Side-chain changes in a minibinder against a molybdopterin synthase subunit

The target is the molybdopterin synthase catalytic subunit from Methanofollis.

Target sequence: MEENIMVGITHDAIDPSAPMKSRSAALAGSVVTYVGRVRAEEGSTGLSIETDVEQATDTLASIRDEAVRRYGLSCADVVHRVGEVDVGDVVLLVATGAPERDVAFEACEYIVNAVKEEKIVRKQPLLAV

Starting binder: NSDKNMRLYAYLLDNGSIYEVSMDEDGEIIIAGADPEEDADLIERMIEFAKKFVKRDKEDPYF

A model of the two together, with the target as the first chain:
Amino acid sequence: MEENIMVGITHDAIDPSAPMKSRSAALAGSVVTYVGRVRAEEGSTGLSIETDVEQATDTLASIRDEAVRRYGLSCADVVHRVGEVDVGDVVLLVATGAPERDVAFEACEYIVNAVKEEKIVRKQPLLAV
Amino acid sequence: NSDKNMRLYAYLLDNGSIYEVSMDEDGEIIIAGADPEEDADLIERMIEFAKKFVKRDKEDPYF
């Protein structure tokens, strides 16, 4: 059985439908996937996102592992894109699978909030000049 | 690339069915894949989920 669990930092484009295609998702009762995108800001065409990849990966894994334990999740993916990204690009993907959908929703909300509070990335707007 | 109409907030897979939660350019939350009569409670939960992030996303452009 191929496992498609993703926790970490990527420089590649994120496919927001990937969690729904995994074997783990097929076995869960419900999977909730949050998709975080770069929003338009005046004068900005996108963002430059930087991080300490090793430290950020450890932080994301810690958040994911706590959520799995706390909520009894059957799967949890947490992927953050870094580098130069355009408005509309997916930069955060969080997916949680659980037997009951309310648990999947609550766990997804928990992870997204924890990632934002850890401030694992530094962001700068890309300006057209 | 200044134009974007894609504001997908979430996917939900529940009992073999797939639902999409998105927001149109007027800020209205749109649920795709759901039957209003059969899935009424689920639709409300998806709307509640999306609403939790709408205000936060406006205050932080990354999520």

All structures and binding effects described here are computed predictions, and none has been measured.

The first step is D57N, in the binder's helix, where the aspartate forms a salt bridge with target K116. The mutation is predicted to make the binder stickier, and the variant becomes the working design. The asparagine gives up the bridge but keeps a backbone hydrogen bond to target R39. A neutral amide may suit this spot better, though the contacts do not show why.

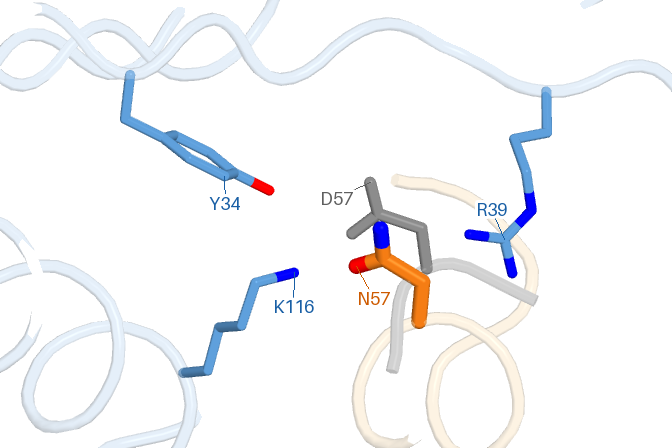
D57N, with the old side chain in gray, the new one in orange, and target Y34, R39 and K116 in blue. Throughout, dashed lines are the polar contacts of just the one model drawn; the text goes by what most predictions agree on, which may be fewer bonds.

Y62H changes a tyrosine in the binder's tail that pairs with the backbone of target R39 and rests against E41, L47 and K123. Estimated affinity is close to that of the working design, which is kept. The histidine only grazes target K116 and K123, suggesting that the tyrosine's packing is dispensable here.

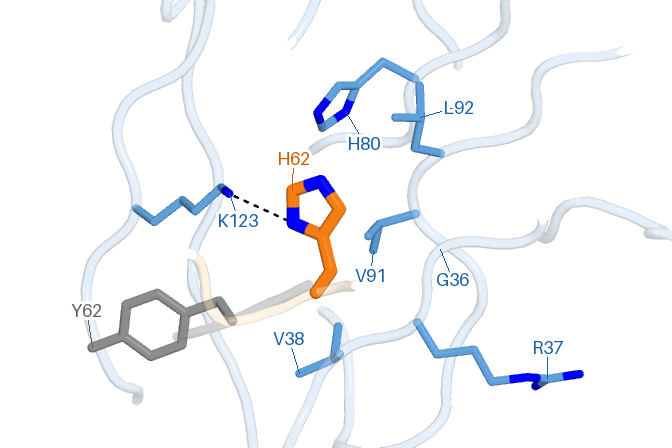
Y62H, shown with target residues including R37, H80 and K123.

Y11I replaces a binder strand residue that lies against target P16, S17, M20 and T33. The modelled interface is plausibly more stable, and the mutation is carried forward. The binder shifts: I11 now faces target V32, Y34 and F105, while backbone pairing with target V35 passes from binder Y9 to A10. Isoleucine's preference for strands may help, but the rearrangement obscures the cause.

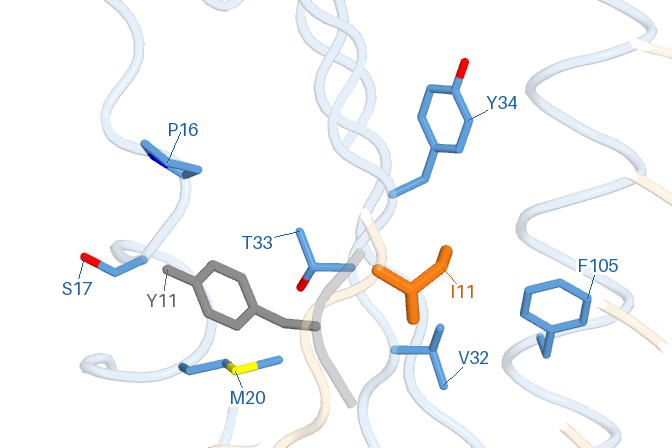
Y11I amid target P16, M20, V32, Y34 and F105.

Y9I, on the same strand, removes a ring that leans on target Y34. In the prediction it leaves the binder less sticky, so it is set aside. The pose moves again, with binder I9 pairing with the backbone of target V35 and neither I9 nor I11 covering target Y34. That lost packing may account for the decline.

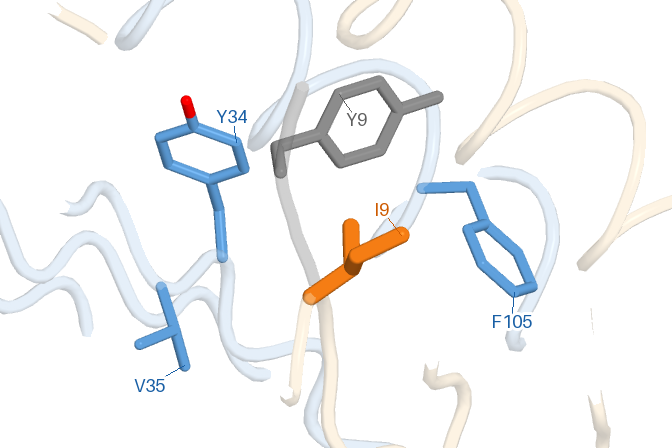
Y9I beside target Y34, V35 and F105.

F63Y adds a hydroxyl to the binder's terminal ring, which nestles among target L47, I49, H80, V91 and K123. Affinity is estimated to be far lower than the working design's, and phenylalanine stays. The tyrosine hydrogen-bonds to target H80 and reaches L92 but loses I49. A polar group may be costly in this largely nonpolar pocket, at least as this design sits.

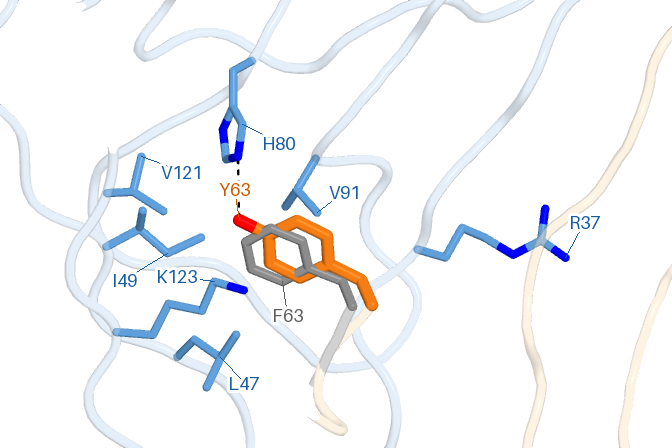
F63Y among target L47, I49, H80, V91 and K123.

Y62F takes the hydroxyl off the neighboring binder ring, which contacts target E41, L47, K123 and P125. The computed interface is plausibly as stable as before, and the working design stands. Phenylalanine makes the same contacts, so the hydroxyl appears to add little.

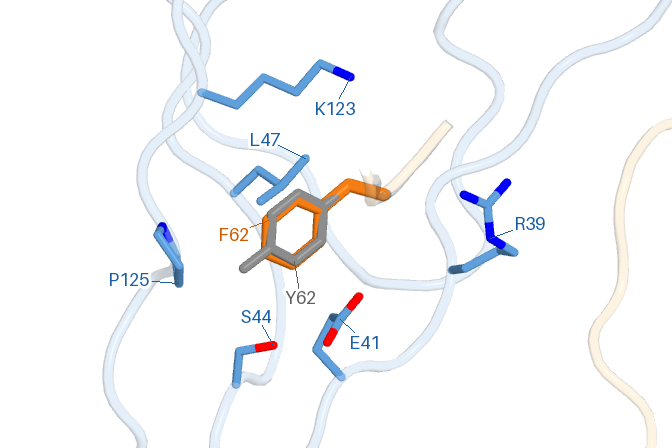
Y62F with target R39, E41, L47, K123 and P125.

The next step is Y9I+L12V+F53M. Beforehand, binder Y9 touches target Y34, L12 touches target P16 and V35, and F53 in the helix touches target R39 and K116. Together the mutations are predicted to make the binder stickier, and all three enter the working design. I9 both packs against target Y34 and pairs with V35, V12 faces target V32 and F105, and M53 lies across target Y34, E109 and V112. Binder L8 takes over the contacts with target P16 and V35. Strand and helix may now cover the nonpolar surface better. No single mutation can be credited, but Y9I, unfavorable alone, is evidently acceptable in this company.

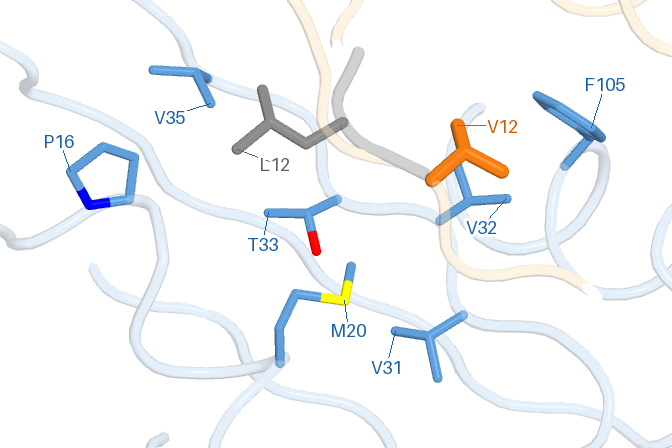
L12V with target P16, V32, T33, V35 and F105.

L42I+K58A+F63Y alters a helix leucine resting on target R101 and F105, a lysine that skims target R39, and the terminal ring in its pocket. Estimated affinity is near that of the working design, and the set is not adopted. I42 loses target F105, A58 remains marginal, and Y63 again bonds to target H80, this time retaining I49. The large penalty of F63Y does not recur, perhaps because the ring sits differently or the other changes compensate.

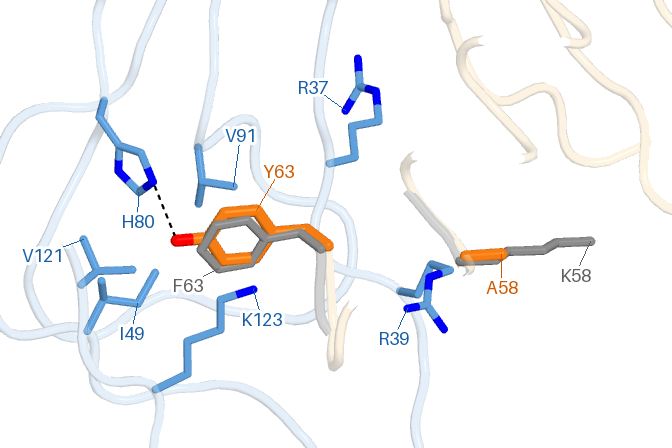
F63Y and K58A with target R39, I49, H80, V91 and K123.

K52L replaces a helix lysine that forms a salt bridge with target E109. The interface is modelled as about equally stable, so the lysine remains. Leucine hardly reaches the glutamate, which suggests that the bridge is worth little, as is common for ion pairs exposed to water.

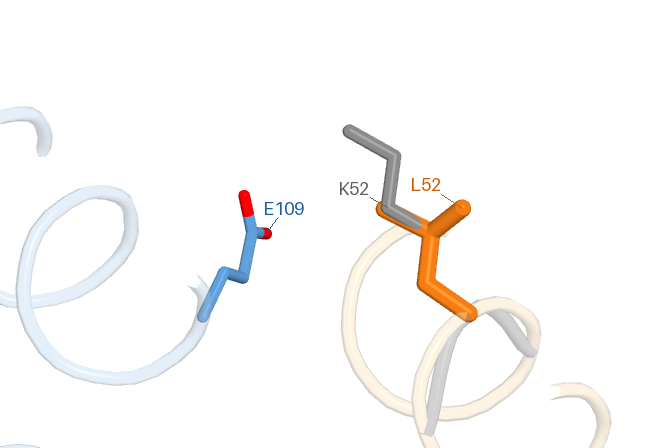
K52L next to target E109.

D60E lengthens a tail residue whose backbone hydrogen-bonds to target R39. The binder is predicted to be no more or less sticky, and aspartate is retained. Glutamate keeps that bond and adds salt bridges to target K119 and K123. Their benefit may be offset by the cost of ordering and desolvating flexible side chains.

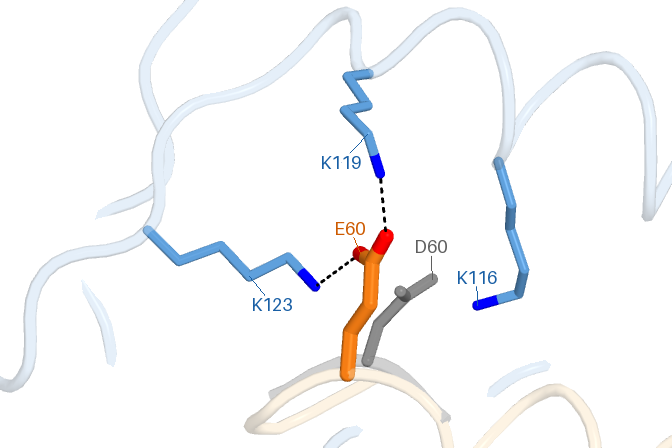
D60E with target K116, K119 and K123.

F49N exchanges a helix ring that sits on target V32, Y34, F105, C108 and E109. The variant's estimated affinity falls far below the working design's, and it is dropped. Asparagine still touches target F105 and hydrogen-bonds to E109, but no longer reaches V32, Y34 or C108. A polar bond probably cannot repay the loss of so much hydrophobic packing.

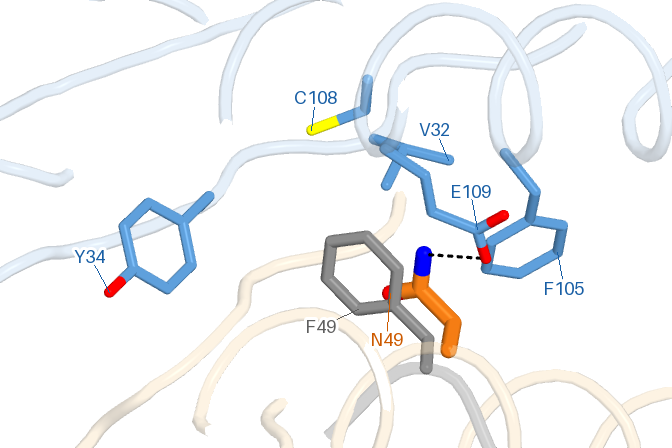
F49N against target V32, Y34, F105, C108 and E109.

R45K+N57H+Y62G spans helix and tail. Binder R45 contacts target F105 and E109, N57 hydrogen-bonds to target R37 and R39, and Y62 lies along target E41, L47, K123 and P125. The predicted interface is plausibly less stable, and the working design is unchanged. K45 moves its salt bridge from target E109 to D102, H57 touches target R39 without hydrogen bonds, and G62 makes no lasting contact. The missing bonds or a floppier tail could be responsible, but their effects cannot be separated.

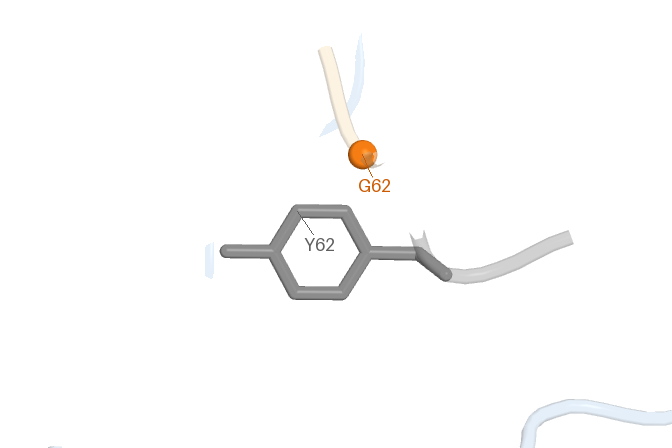
Y62G, with the old binder overlaid on the new pose and no target residue near enough to draw.

K52Y returns to the binder lysine paired with target E109. Computed stickiness is about the same, and the mutation is not kept. Tyrosine lies against the glutamate without pairing charges, a further sign that this position is permissive.

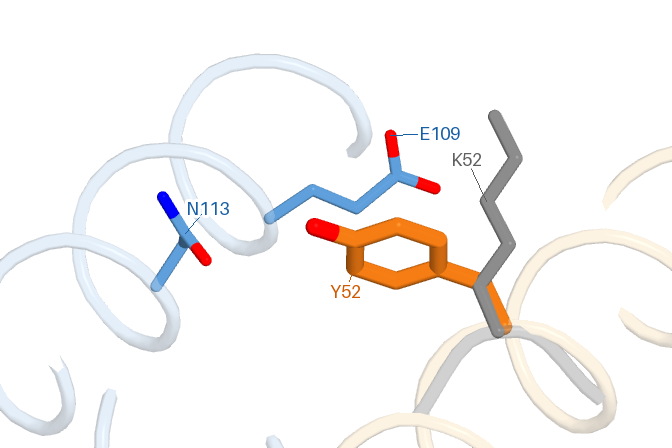
K52Y near target E109 and N113.

R45L+N57Q+D60F replaces the arginine bridged to target E109, the asparagine bonded to target R37 and R39, and the aspartate whose backbone also bonds to R39. Affinity is estimated to be lower than that of the working design, which stays. L45 packs against target R101, D102 and F105 without a salt bridge. Q57 keeps the bond to target R37 but not those to R39, and F60 finds no steady partner. A thinner network around target R39 is one possible cause.

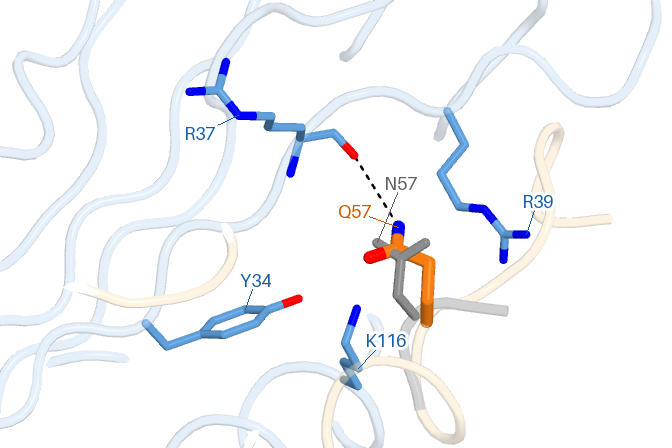
N57Q with target Y34, R37, R39 and K116.

I9L+K58V+D60A changes the strand isoleucine on target Y34 and two binder residues beside target R39. The modelled interface is plausibly less stable, so none is carried forward. L9 keeps its backbone pairing but leaves target Y34, V58 and A60 make no lasting contact, and binder N57 loses hydrogen bonds to target R37 and R39. Either region could be the source of the decline.

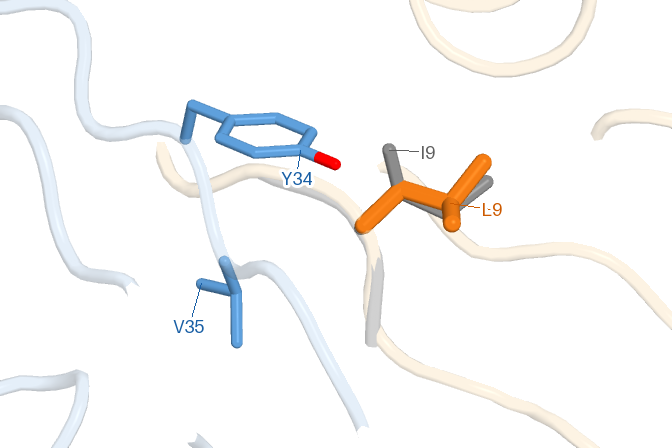
I9L beside target Y34 and V35.

In D14K+L42A+N57D, the outgoing binder D14 bonds to target S30 and pairs with R101, L42 rests on target R101 and F105, and N57 bonds to target R37 and R39. The combination is predicted to render the binder far less sticky and is discarded. K14 loses both polar links and brings a positive charge to target R101, while A42 no longer reaches target F105. D57 turns to target Y34 and K116. Charge reversal, lost packing and the undoing of D57N may all contribute.

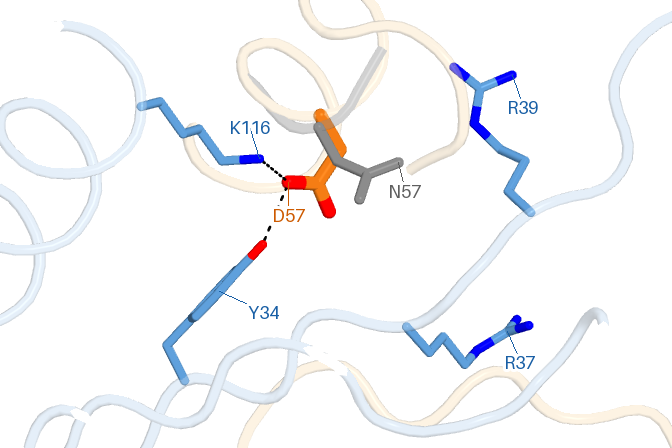
N57D with target Y34, R37, R39 and K116.

D60W puts a large ring in place of the tail aspartate whose backbone bonds to target R39. Estimated affinity is lower than the working design's, and aspartate stays. Tryptophan loses that bond and only brushes target E41, while binder N57 loses side-chain contacts with target R39. Since glutamate is tolerated, an acid here may help hold the tail near this positively charged surface.

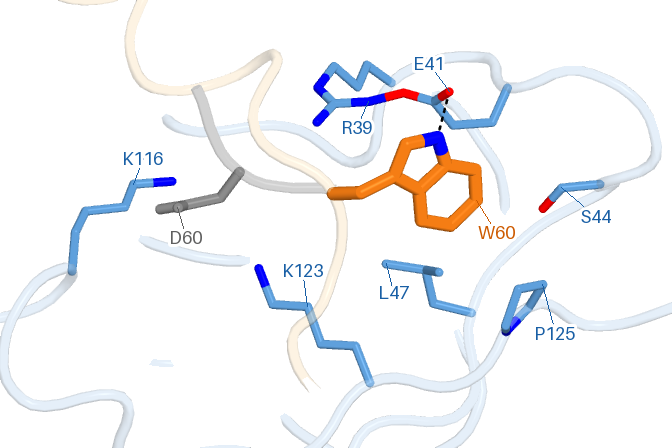
D60W with target R39, E41, K116 and K123.

K58A, now on its own, trims the binder lysine that skims target R39. The interface is predicted to be about as stable as before, and the working design is retained. Alanine is just as peripheral, while binder N57 trades hydrogen bonds with target R37 and R39 for one with K116. The lysine seems dispensable, and the nearby polar network somewhat adaptable.

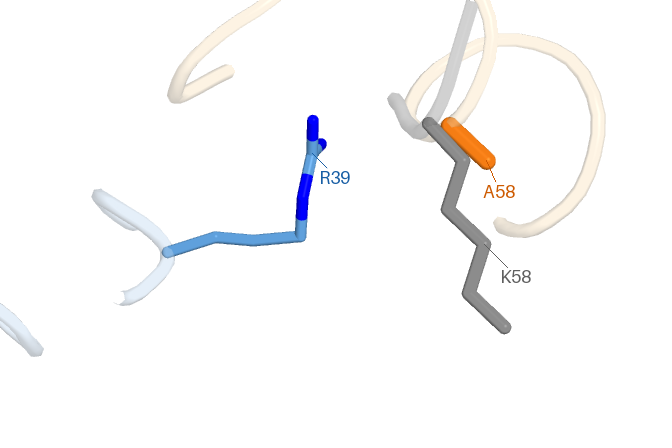
K58A beside target R39.

The best design overall carries Y9I+Y11I+L12V+F53M+D57N. It is predicted to bind far better than the starting binder, and its interface is modelled with confidence.

Final binder: NSDKNMRLIAIVLDNGSIYEVSMDEDGEIIIAGADPEEDADLIERMIEFAKKMVKRNKEDPYF

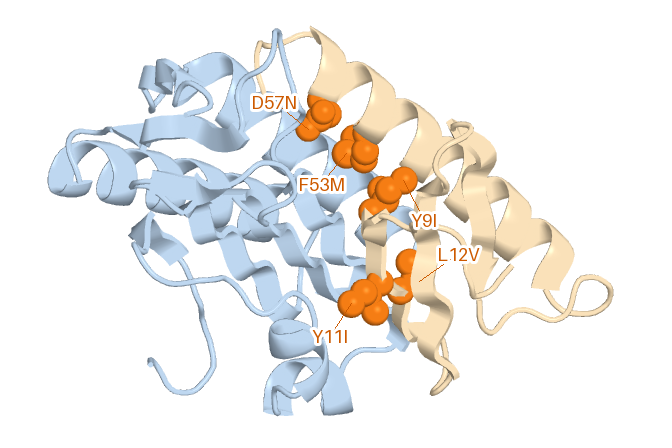
The whole final complex, with the target pale blue, the binder pale orange, and side chains that differ from the start as orange spheres.

The predictions favor a binder strand that pairs with the target backbone at V31, T33 and V35 and carries branched nonpolar side chains. Isoleucine helps at binder position 11, whereas I9 and V12 are supported only as a set with M53. On the helix, they favor a large hydrophobic ring at 49, covering target V32, Y34, F105 and C108, and asparagine over aspartate at 57, near target R37 and R39. In the tail, they favor an acid at 60, and phenylalanine is the safer choice at 63 for the pocket around target L47, I49, H80 and V91. An acid at binder position 14, facing target R101, also looks worth keeping, although it is never changed alone.

Binder positions 52 and 58 tolerate substitution, and 62 accepts other rings. The predictions argue against a small polar residue at 49 or a bulky aromatic at 60, and against counting on extra salt bridges or hydrogen bonds, especially where they come at the expense of hydrophobic packing.